Researcher: The target is a bacterial Sel1 repeat protein: MNPIKINLLKTLAQSGDSDAMLELADYYYIHENKRSLSAENFQMVFDYYSCLAEAGNDHAMVTLGAMYYEGVNIPQNFKLAKEWYEKSAQLGNPLAINNLGYCYYYGRDIPSDLKQAFYLFGKAAQLGHHNGMYKLGDMYYNGNYVPQDSPAAFYWYRQAEKITDESIPEYPNIAYRIGHCYLQGDGVVQDLLAALRWLQTAELGCYTFIQKGDAYAHLTLVRVKEDLEVLHHNLDTLKGHCGAELGYHNPLNM

The starting nanobody, numbered sequentially along its chain, is: EVQLVESGGGVVQPGGSLRLSCAASGSIDNLIFMAWYRQAPGKQRELVALIDSDGSTTSADSVKGRFTISRVNAKDTVYLQMNSLRPEDTALYYCYMAKSLGDDVEEYWGQGTLVTVSS

Here is the predicted structure of the unmutated complex.
Amino acid sequence: MNPIKINLLKTLAQSGDSDAMLELADYYYIHENKRSLSAENFQMVFDYYSCLAEAGNDHAMVTLGAMYYEGVNIPQNFKLAKEWYEKSAQLGNPLAINNLGYCYYYGRDIPSDLKQAFYLFGKAAQLGHHNGMYKLGDMYYNGNYVPQDSPAAFYWYRQAEKITDESIPEYPNIAYRIGHCYLQGDGVVQDLLAALRWLQTAELGCYTFIQKGDAYAHLTLVRVKEDLEVLHHNLDTLKGHCGAELGYHNPLNM
Amino acid sequence: EVQLVESGGGVVQPGGSLRLSCAASGSIDNLIFMAWYRQAPGKQRELVALIDSDGSTTSADSVKGRFTISRVNAKDTVYLQMNSLRPEDTALYYCYMAKSLGDDVEEYWGQGTLVTVSS
Repeated sequence: MNPIKINLLKTLAQSGDSDAMLELADYYYIHENKRSLSAENFQMVFDYYSCLAEAGNDHAMVTLGAMYYEGVNIPQNFKLAKEWYEKSAQLGNPLAINNLGYCYYYGRDIPSDLKQAFYLFGKAAQLGHHNGMYKLGDMYYNGNYVPQDSPAAFYWYRQAEKITDESIPEYPNIAYRIGHCYLQGDGVVQDLLAALRWLQTAELGCYTFIQKGDAYAHLTLVRVKEDLEVLHHNLDTLKGHCGAELGYHNPLNM
Repeated sequence: EVQLVESGGGVVQPGGSLRLSCAASGSIDNLIFMAWYRQAPGKQRELVALIDSDGSTTSADSVKGRFTISRVNAKDTVYLQMNSLRPEDTALYYCYMAKSLGDDVEEYWGQGTLVTVSS
């Protein structure tokens, strides 16, 4: 962002302009590397989101919840995270509904409740939230609360992909899941070339967001690398079978 | 429930060496990566070096060739060997760990150890 624009927004925010507060807070916390924030800039971001949340801004509420959930610049506090998510979810915010689903899925502040997680991820998916879609897919893939159903899992992964692109931090997570389904033949006929293309798409996205300080991209990269090793093994086995059939009489066998 | 404790900070002259260590109390199961960050007074916190669960390392350009991150196999300890120290390396150095819980990430920070490089 241009320094002249930043100074204008700071002046407007100091005079109480809510749009300027939001634009500055989002710039520093969402669009920049939040793990590299100075203490001064983080305090400004936190104060602006707090002001906006008290005024009823659902995006500010879910963002405060995420701050407490992740614990990057403040101590982690799942109780406060869940409370902010609940307030934002009551206003219909799809990200807040999704993030509340994570609280029930992993048992944050409360015991795990997969039935409630399924409802919340399903509701977020119905509202068009890509993260809710692929988490709903995960619940079908693993048989969490619902019977295991790989075709249903693959369907929801594809829905999430249809409404996203490489600019979204979650896109590598979605691409990985699709690639994994093709690699294993889960919900779709096994296709090692499709698996390779989707896993490479995920890998590229992981490196992009790792440079931006995204710890979730590191996790996805671990999984992508593991699947690429499985893919390589499958390709070697396939080459061996083709070689055995086609190596009917290799003269150098000699 | 992981607690990170850094040690090895202190005062050194330019060109000197220090070795920082970070011990994790608690389980390191599902480790994604460990890292060292630093923050000089009035400056932004910056990544210094990172070691992934597979042992792959990355270092900031400003410390490349001078600092080496390492992790002892089957240990919950990470080290930062700092050689050829410069006054601009003066900072509070933080240990960092990321662990997975399913698709979720749990992040842990130490309280930091001070490194001062002064003539």

Modeller: Nothing here is measured; the structures and all effects on binding are computed predictions.

Researcher: What does Ser100Met + Gly102Val do in the nanobody's CDR3?

Modeller: It is expected to hurt badly, leaving no reliable pose. In the starting design, Ser100 rests against target Leu219, and the Gly102 backbone hydrogen-bonds to target Arg223. Both swaps add bulk, and valine restricts the backbone, so the loop may no longer fit.

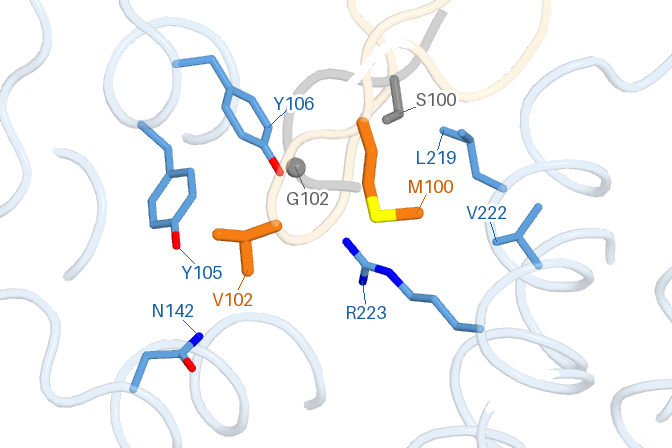
Ser100Met + Gly102Val near target Leu219 and Arg223, with old side chains gray, new ones orange and target residues blue. Each close-up shows one of several predicted models, with close polar atoms joined by dashes; the description keeps to bonds found in a majority of the models.

Researcher: And Ile32Met + Val105Ser, in CDR1 and CDR3?

Modeller: Predicted affinity falls sharply, and the binder's placement becomes uncertain. Ile32 normally lies against target His218 and Leu219, and Val105 against target Ala215 and Tyr216. Small, polar serine probably covers that hydrophobic patch poorly, though methionine may share the blame.

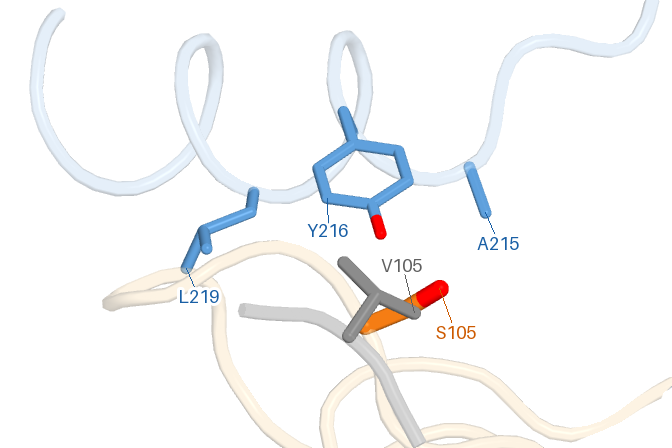
Val105Ser, overlaid on the earlier pose, with target Ala215, Tyr216 and Leu219.

Researcher: How does Leu50Tyr + Asp54Val fare in CDR2?

Modeller: The modelled interaction gets weaker. Leu50 sits against target His218, whereas the larger tyrosine only grazes target Ile210. Uncharged valine gives up Asp54's salt bridge to target Lys225 and finds no lasting contact. Either loss could matter.

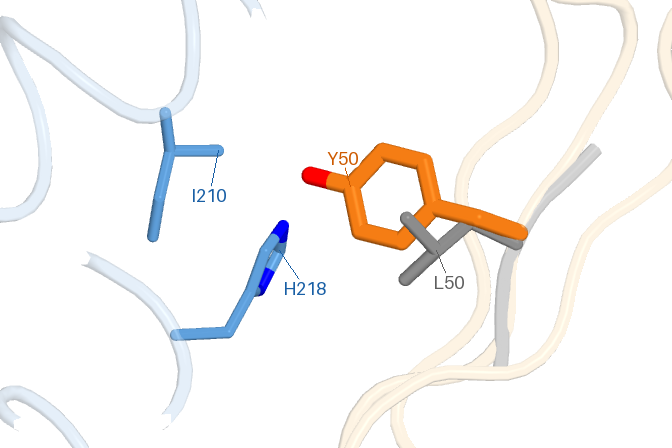
Leu50Tyr with target Ile210 and His218.

Researcher: What about Leu101Arg + Val105Ala, both in CDR3?

Modeller: That is predicted to bind far worse, with no dependable pose. Arginine puts a charge where Leu101 meets target Tyr106, and alanine leaves less side chain to cover target Ala215 and Tyr216. This trial alone cannot separate the two effects.

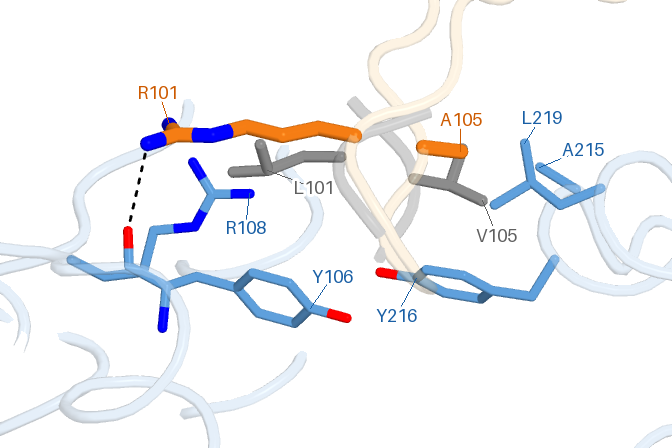
Leu101Arg + Val105Ala among target Tyr106, Arg108, Ala215 and Tyr216.

Researcher: Suppose the swaps are Ile32Glu + Leu101Glu.

Modeller: The variant scores far below the starting design, and no trustworthy complex emerges. The original side chains make nonpolar contacts, Ile32 with target His218 and Leu219, and Leu101 with target Tyr106. Glutamate is costly to shield from water, which may explain the drop.

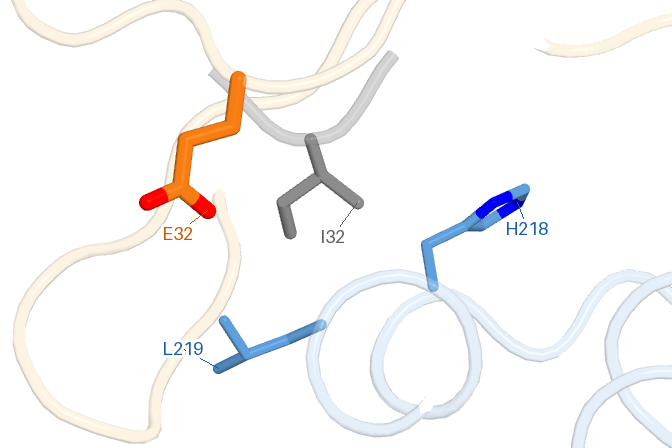
Ile32Glu beside target His218 and Leu219.

Researcher: What happens with Ser100Leu + Glu107Leu in CDR3?

Modeller: The modelled interaction gets much weaker, and the pose is unresolved. Leucine cannot reproduce Glu107's salt bridge to target Arg35. At 100 it might seem a natural partner for target Leu219, but there may be too little room.

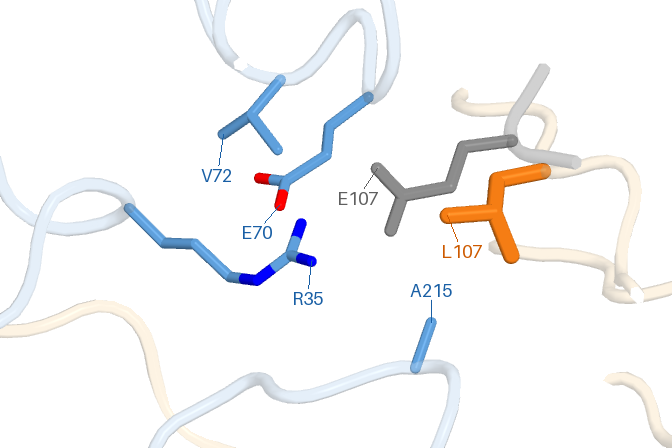
Glu107Leu near target Arg35, Glu70 and Val72.

Researcher: And CDR1's Phe33Arg + CDR3's Gly102Val?

Modeller: Predicted affinity falls steeply, with no convincing placement. A charged chain replaces the ring that lies against target Ala215 and His218. Valine again displaces the glycine whose backbone bonds to target Arg223, which raises suspicion without isolating it.

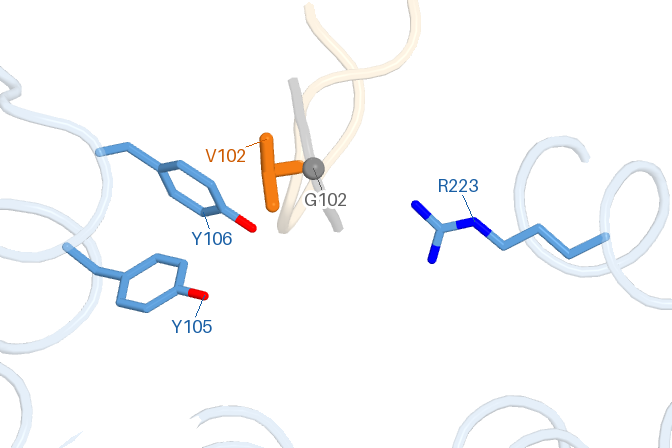
Gly102Val, overlaid on the earlier pose, with target Tyr105, Tyr106 and Arg223.

Researcher: How about Leu101Glu + Val105Trp?

Modeller: It is expected to hurt severely, and the complex is left undefined. Glutamate again replaces the leucine touching target Tyr106. Tryptophan is hydrophobic, but may be too big for valine's place against target Ala215 and Tyr216.

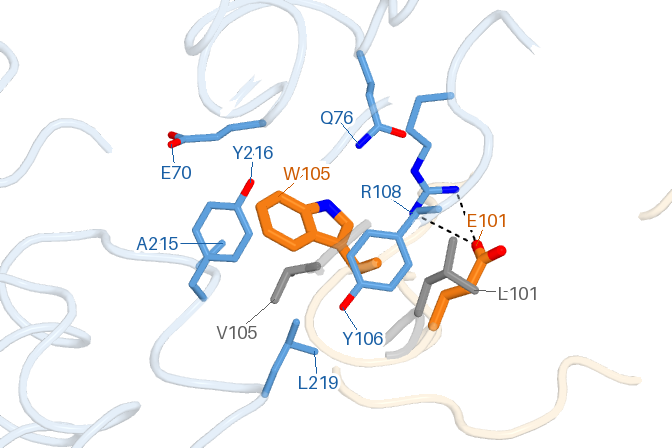
Leu101Glu + Val105Trp among target Tyr106, Arg108, Ala215 and Tyr216.

Researcher: What comes of Ile28Thr + Asp54Ser, in CDR1 and CDR2?

Modeller: Predicted affinity is about unchanged, so the starting design stays. Neither isoleucine nor threonine at 28 holds a contact with the target. Serine drops Asp54's salt bridge to target Lys225, suggesting that this bridge contributes little.

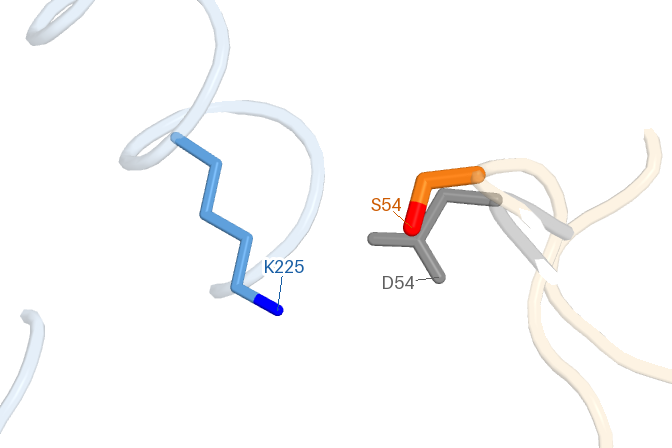
Asp54Ser with target Lys225.

Researcher: And Asp104Lys + Glu107Asp in CDR3?

Modeller: This scores far below the starting design and yields no credible pose. Asp104 hydrogen-bonds to target Tyr69 and Tyr216, nestles against target Tyr69 and Tyr106, and forms a salt bridge with target Arg108. Lysine would probably repel that arginine, while the shorter acid at 107 may struggle to reach target Arg35.

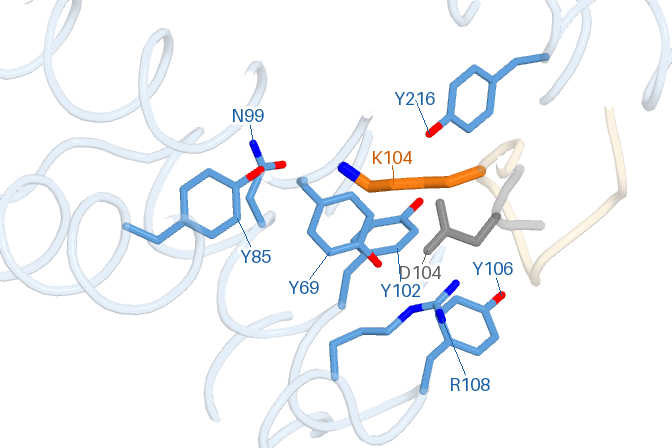
Asp104Lys, overlaid on the earlier pose, with target Tyr69, Tyr106, Arg108 and Tyr216.

Researcher: What does Leu101Arg + Val105Leu do?

Modeller: It is predicted to bind better and becomes the best design so far. Where Leu101 leaned on target Tyr106, Arg101 hydrogen-bonds to that residue's backbone and lies against target Arg108, despite their like charges. Leu105 keeps valine's contacts with target Ala215 and Tyr216, although binder Asp104 loses its hydrogen bond to that tyrosine.

Researcher: How does that square with Leu101Arg + Val105Ala?

Modeller: Those variants differ only at 105, so alongside Arg101 the predictions strongly favor leucine over alanine, probably because it fills the hydrophobic patch. Which swap supplies the gain over the start remains unknown.

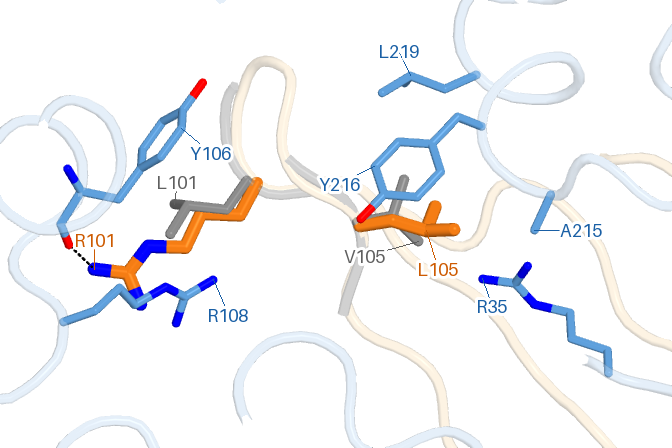
Leu101Arg + Val105Leu with target Tyr106, Arg108, Ala215 and Tyr216.

Researcher: Carrying both forward, what about Ile32Tyr + Asp104Trp?

Modeller: The modelled interaction gets far weaker, with no settled pose. Ile32 here touches target His218, Leu219 and Val222, where tyrosine may be too bulky. Tryptophan removes the acid that bonds to target Tyr69 and Arg108, and could crowd that site too.

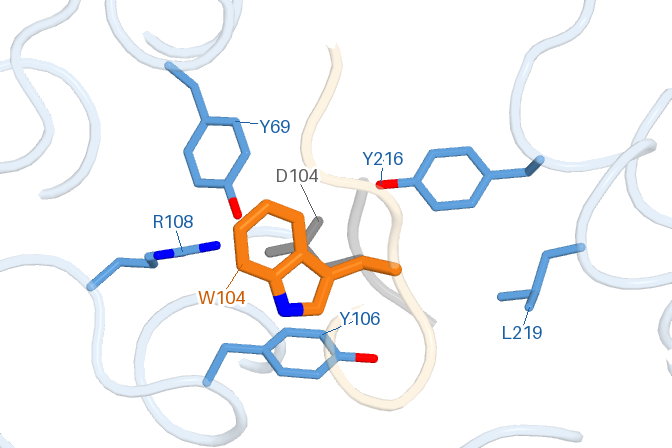
Asp104Trp among target Tyr69, Tyr106 and Arg108.

Researcher: And Asp52Ser + Asp103Ser, in CDR2 and CDR3?

Modeller: Predicted affinity falls. Ser52 loses the aspartate's hydrogen bond to target His218. Ser103 keeps the backbone bond to target Tyr106, but trades salt bridges with target Lys135 and Arg177 for hydrogen bonds to target Arg177 and Arg223. Elsewhere, binder Asp104 and Leu105 gain hydrogen bonds, while framework Arg45 lets go of target Ser36. The basic cluster probably prefers an acid, even with target Asp138 nearby.

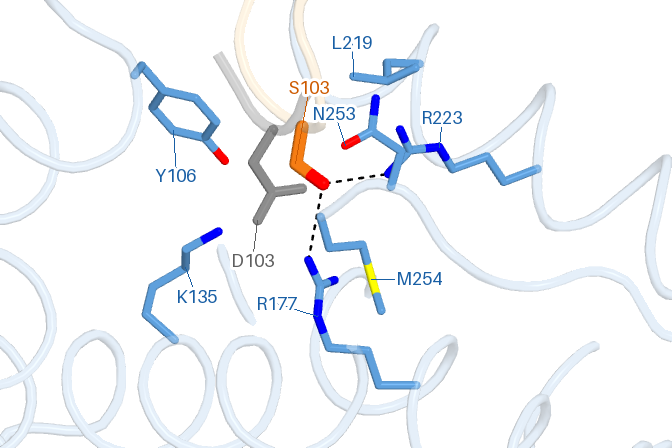
Asp103Ser near target Lys135, Arg177 and Arg223.

Researcher: How does Phe33Thr + Asp54Gln compare?

Modeller: It scores below the best design so far. Threonine still touches target His218 but loses the ring's contact with target Ala215. Gln54 only brushes target Lys225 and its neighbors. Binder Asp52 takes over the salt bridge to that lysine, but loses its bond to target His218; binder Ile32 also leaves that histidine, and Arg101 no longer rests on target Arg108. Looser packing may account for the decline.

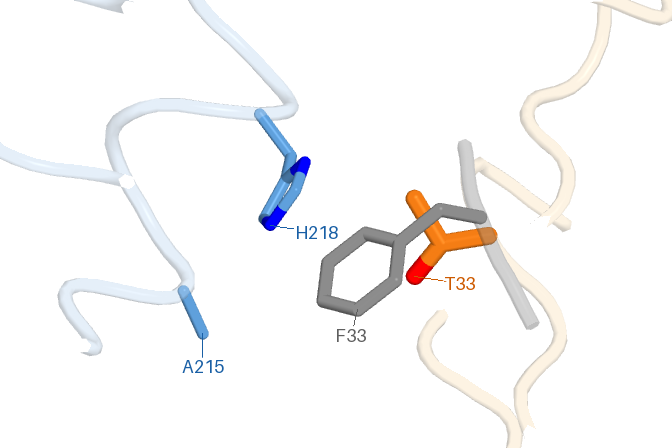
Phe33Thr with target Ala215 and His218.

Researcher: What about Asp54Asn + Glu107Pro?

Modeller: The modelled interaction gets stronger, making this the best design so far. Asn54 rests against target Lys225 without the salt bridge, and Pro107 contacts target Gln76 in place of glutamate's bridge to target Arg35. The pose also shifts. In the framework, Arg45 leaves target Ser36, Tyr37 meets target Val72, and Gln44 lies against target Phe42 and hydrogen-bonds to target Gln43. That new seating may outweigh the lost bridges, though neither swap can be credited alone.

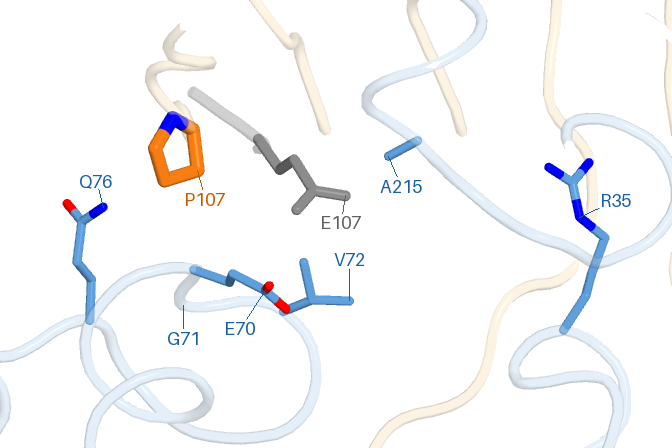
Glu107Pro near target Arg35, Val72 and Gln76.

Researcher: With those kept too, what does Asp52Ser + Asp104Thr do?

Modeller: It is expected to hurt greatly, leaving the binder's position uncertain. Serine shortens the side chain touching target His218, and threonine removes the charge that pairs with target Arg108. The earlier variant containing Ser52 kept a pose, which points toward 104, although the backgrounds differ.

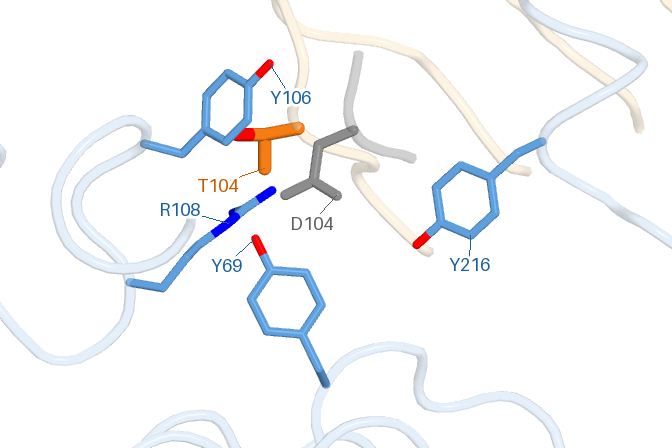
Asp104Thr, overlaid on the earlier pose, with target Tyr69, Tyr106 and Arg108.

Researcher: And Ser100Arg + Gly102Ile?

Modeller: That is predicted to bind much worse, with no reliable complex. Long, charged arginine replaces the serine beside target Leu219, and branched isoleucine replaces the glycine bonded to target Arg223. As with earlier enlargements here, crowding is a plausible cause.

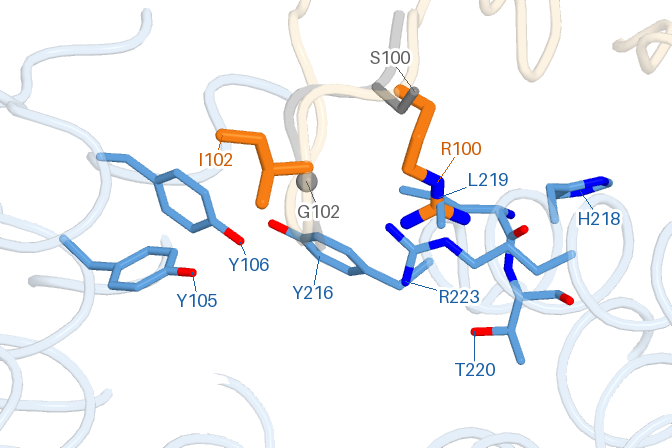
Ser100Arg + Gly102Ile, overlaid on the earlier pose, near target Tyr106, Leu219 and Arg223.

Researcher: Which design comes out best overall?

Modeller: The one with Asp54Asn + Leu101Arg + Val105Leu + Glu107Pro. It is predicted to bind better than the start, with a confidently modelled interface: EVQLVESGGGVVQPGGSLRLSCAASGSIDNLIFMAWYRQAPGKQRELVALIDSNGSTTSADSVKGRFTISRVNAKDTVYLQMNSLRPEDTALYYCYMAKSRGDDLEPYWGQGTLVTVSS

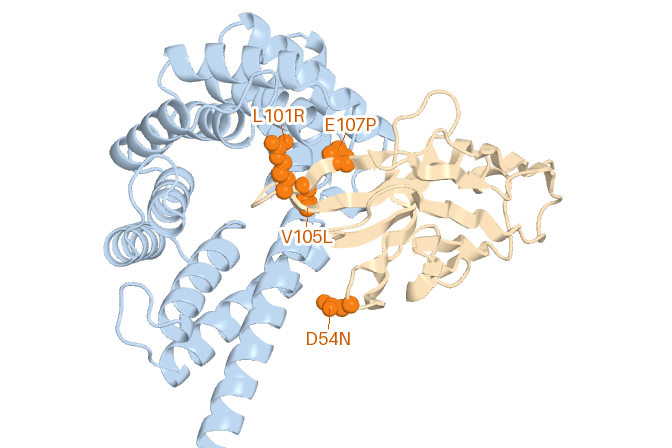
The whole final complex, with the target pale blue, the binder pale orange and side chains that differ from the start as orange spheres.

Researcher: So what does this target want from a binder?

Modeller: The predictions favor a CDR3 with acids at 103, facing target Lys135, Arg177 and Arg223, and at 104, facing target Tyr69 and Arg108. The final design's Glu106 also pairs with that arginine. They favor small Ser100 and Gly102, and a medium-sized hydrophobic residue such as Leu105 against target Ala215, Tyr216 and Leu219. Alongside that leucine, Arg101 suits the backbone of target Tyr106.

Around target His218, they favor keeping binder Ile32, Phe33 and Asp52. The salt bridges at 54 and 107 look dispensable: asparagine and proline there accompany a pose with framework contacts to target Phe42, Gln43 and Val72.

The predictions argue against bulk at 100 or 102, glutamate at 101, losing the acid at 104, and tiny or very large side chains at 105. Since every trial pairs two swaps, most of these single-position preferences remain inferences.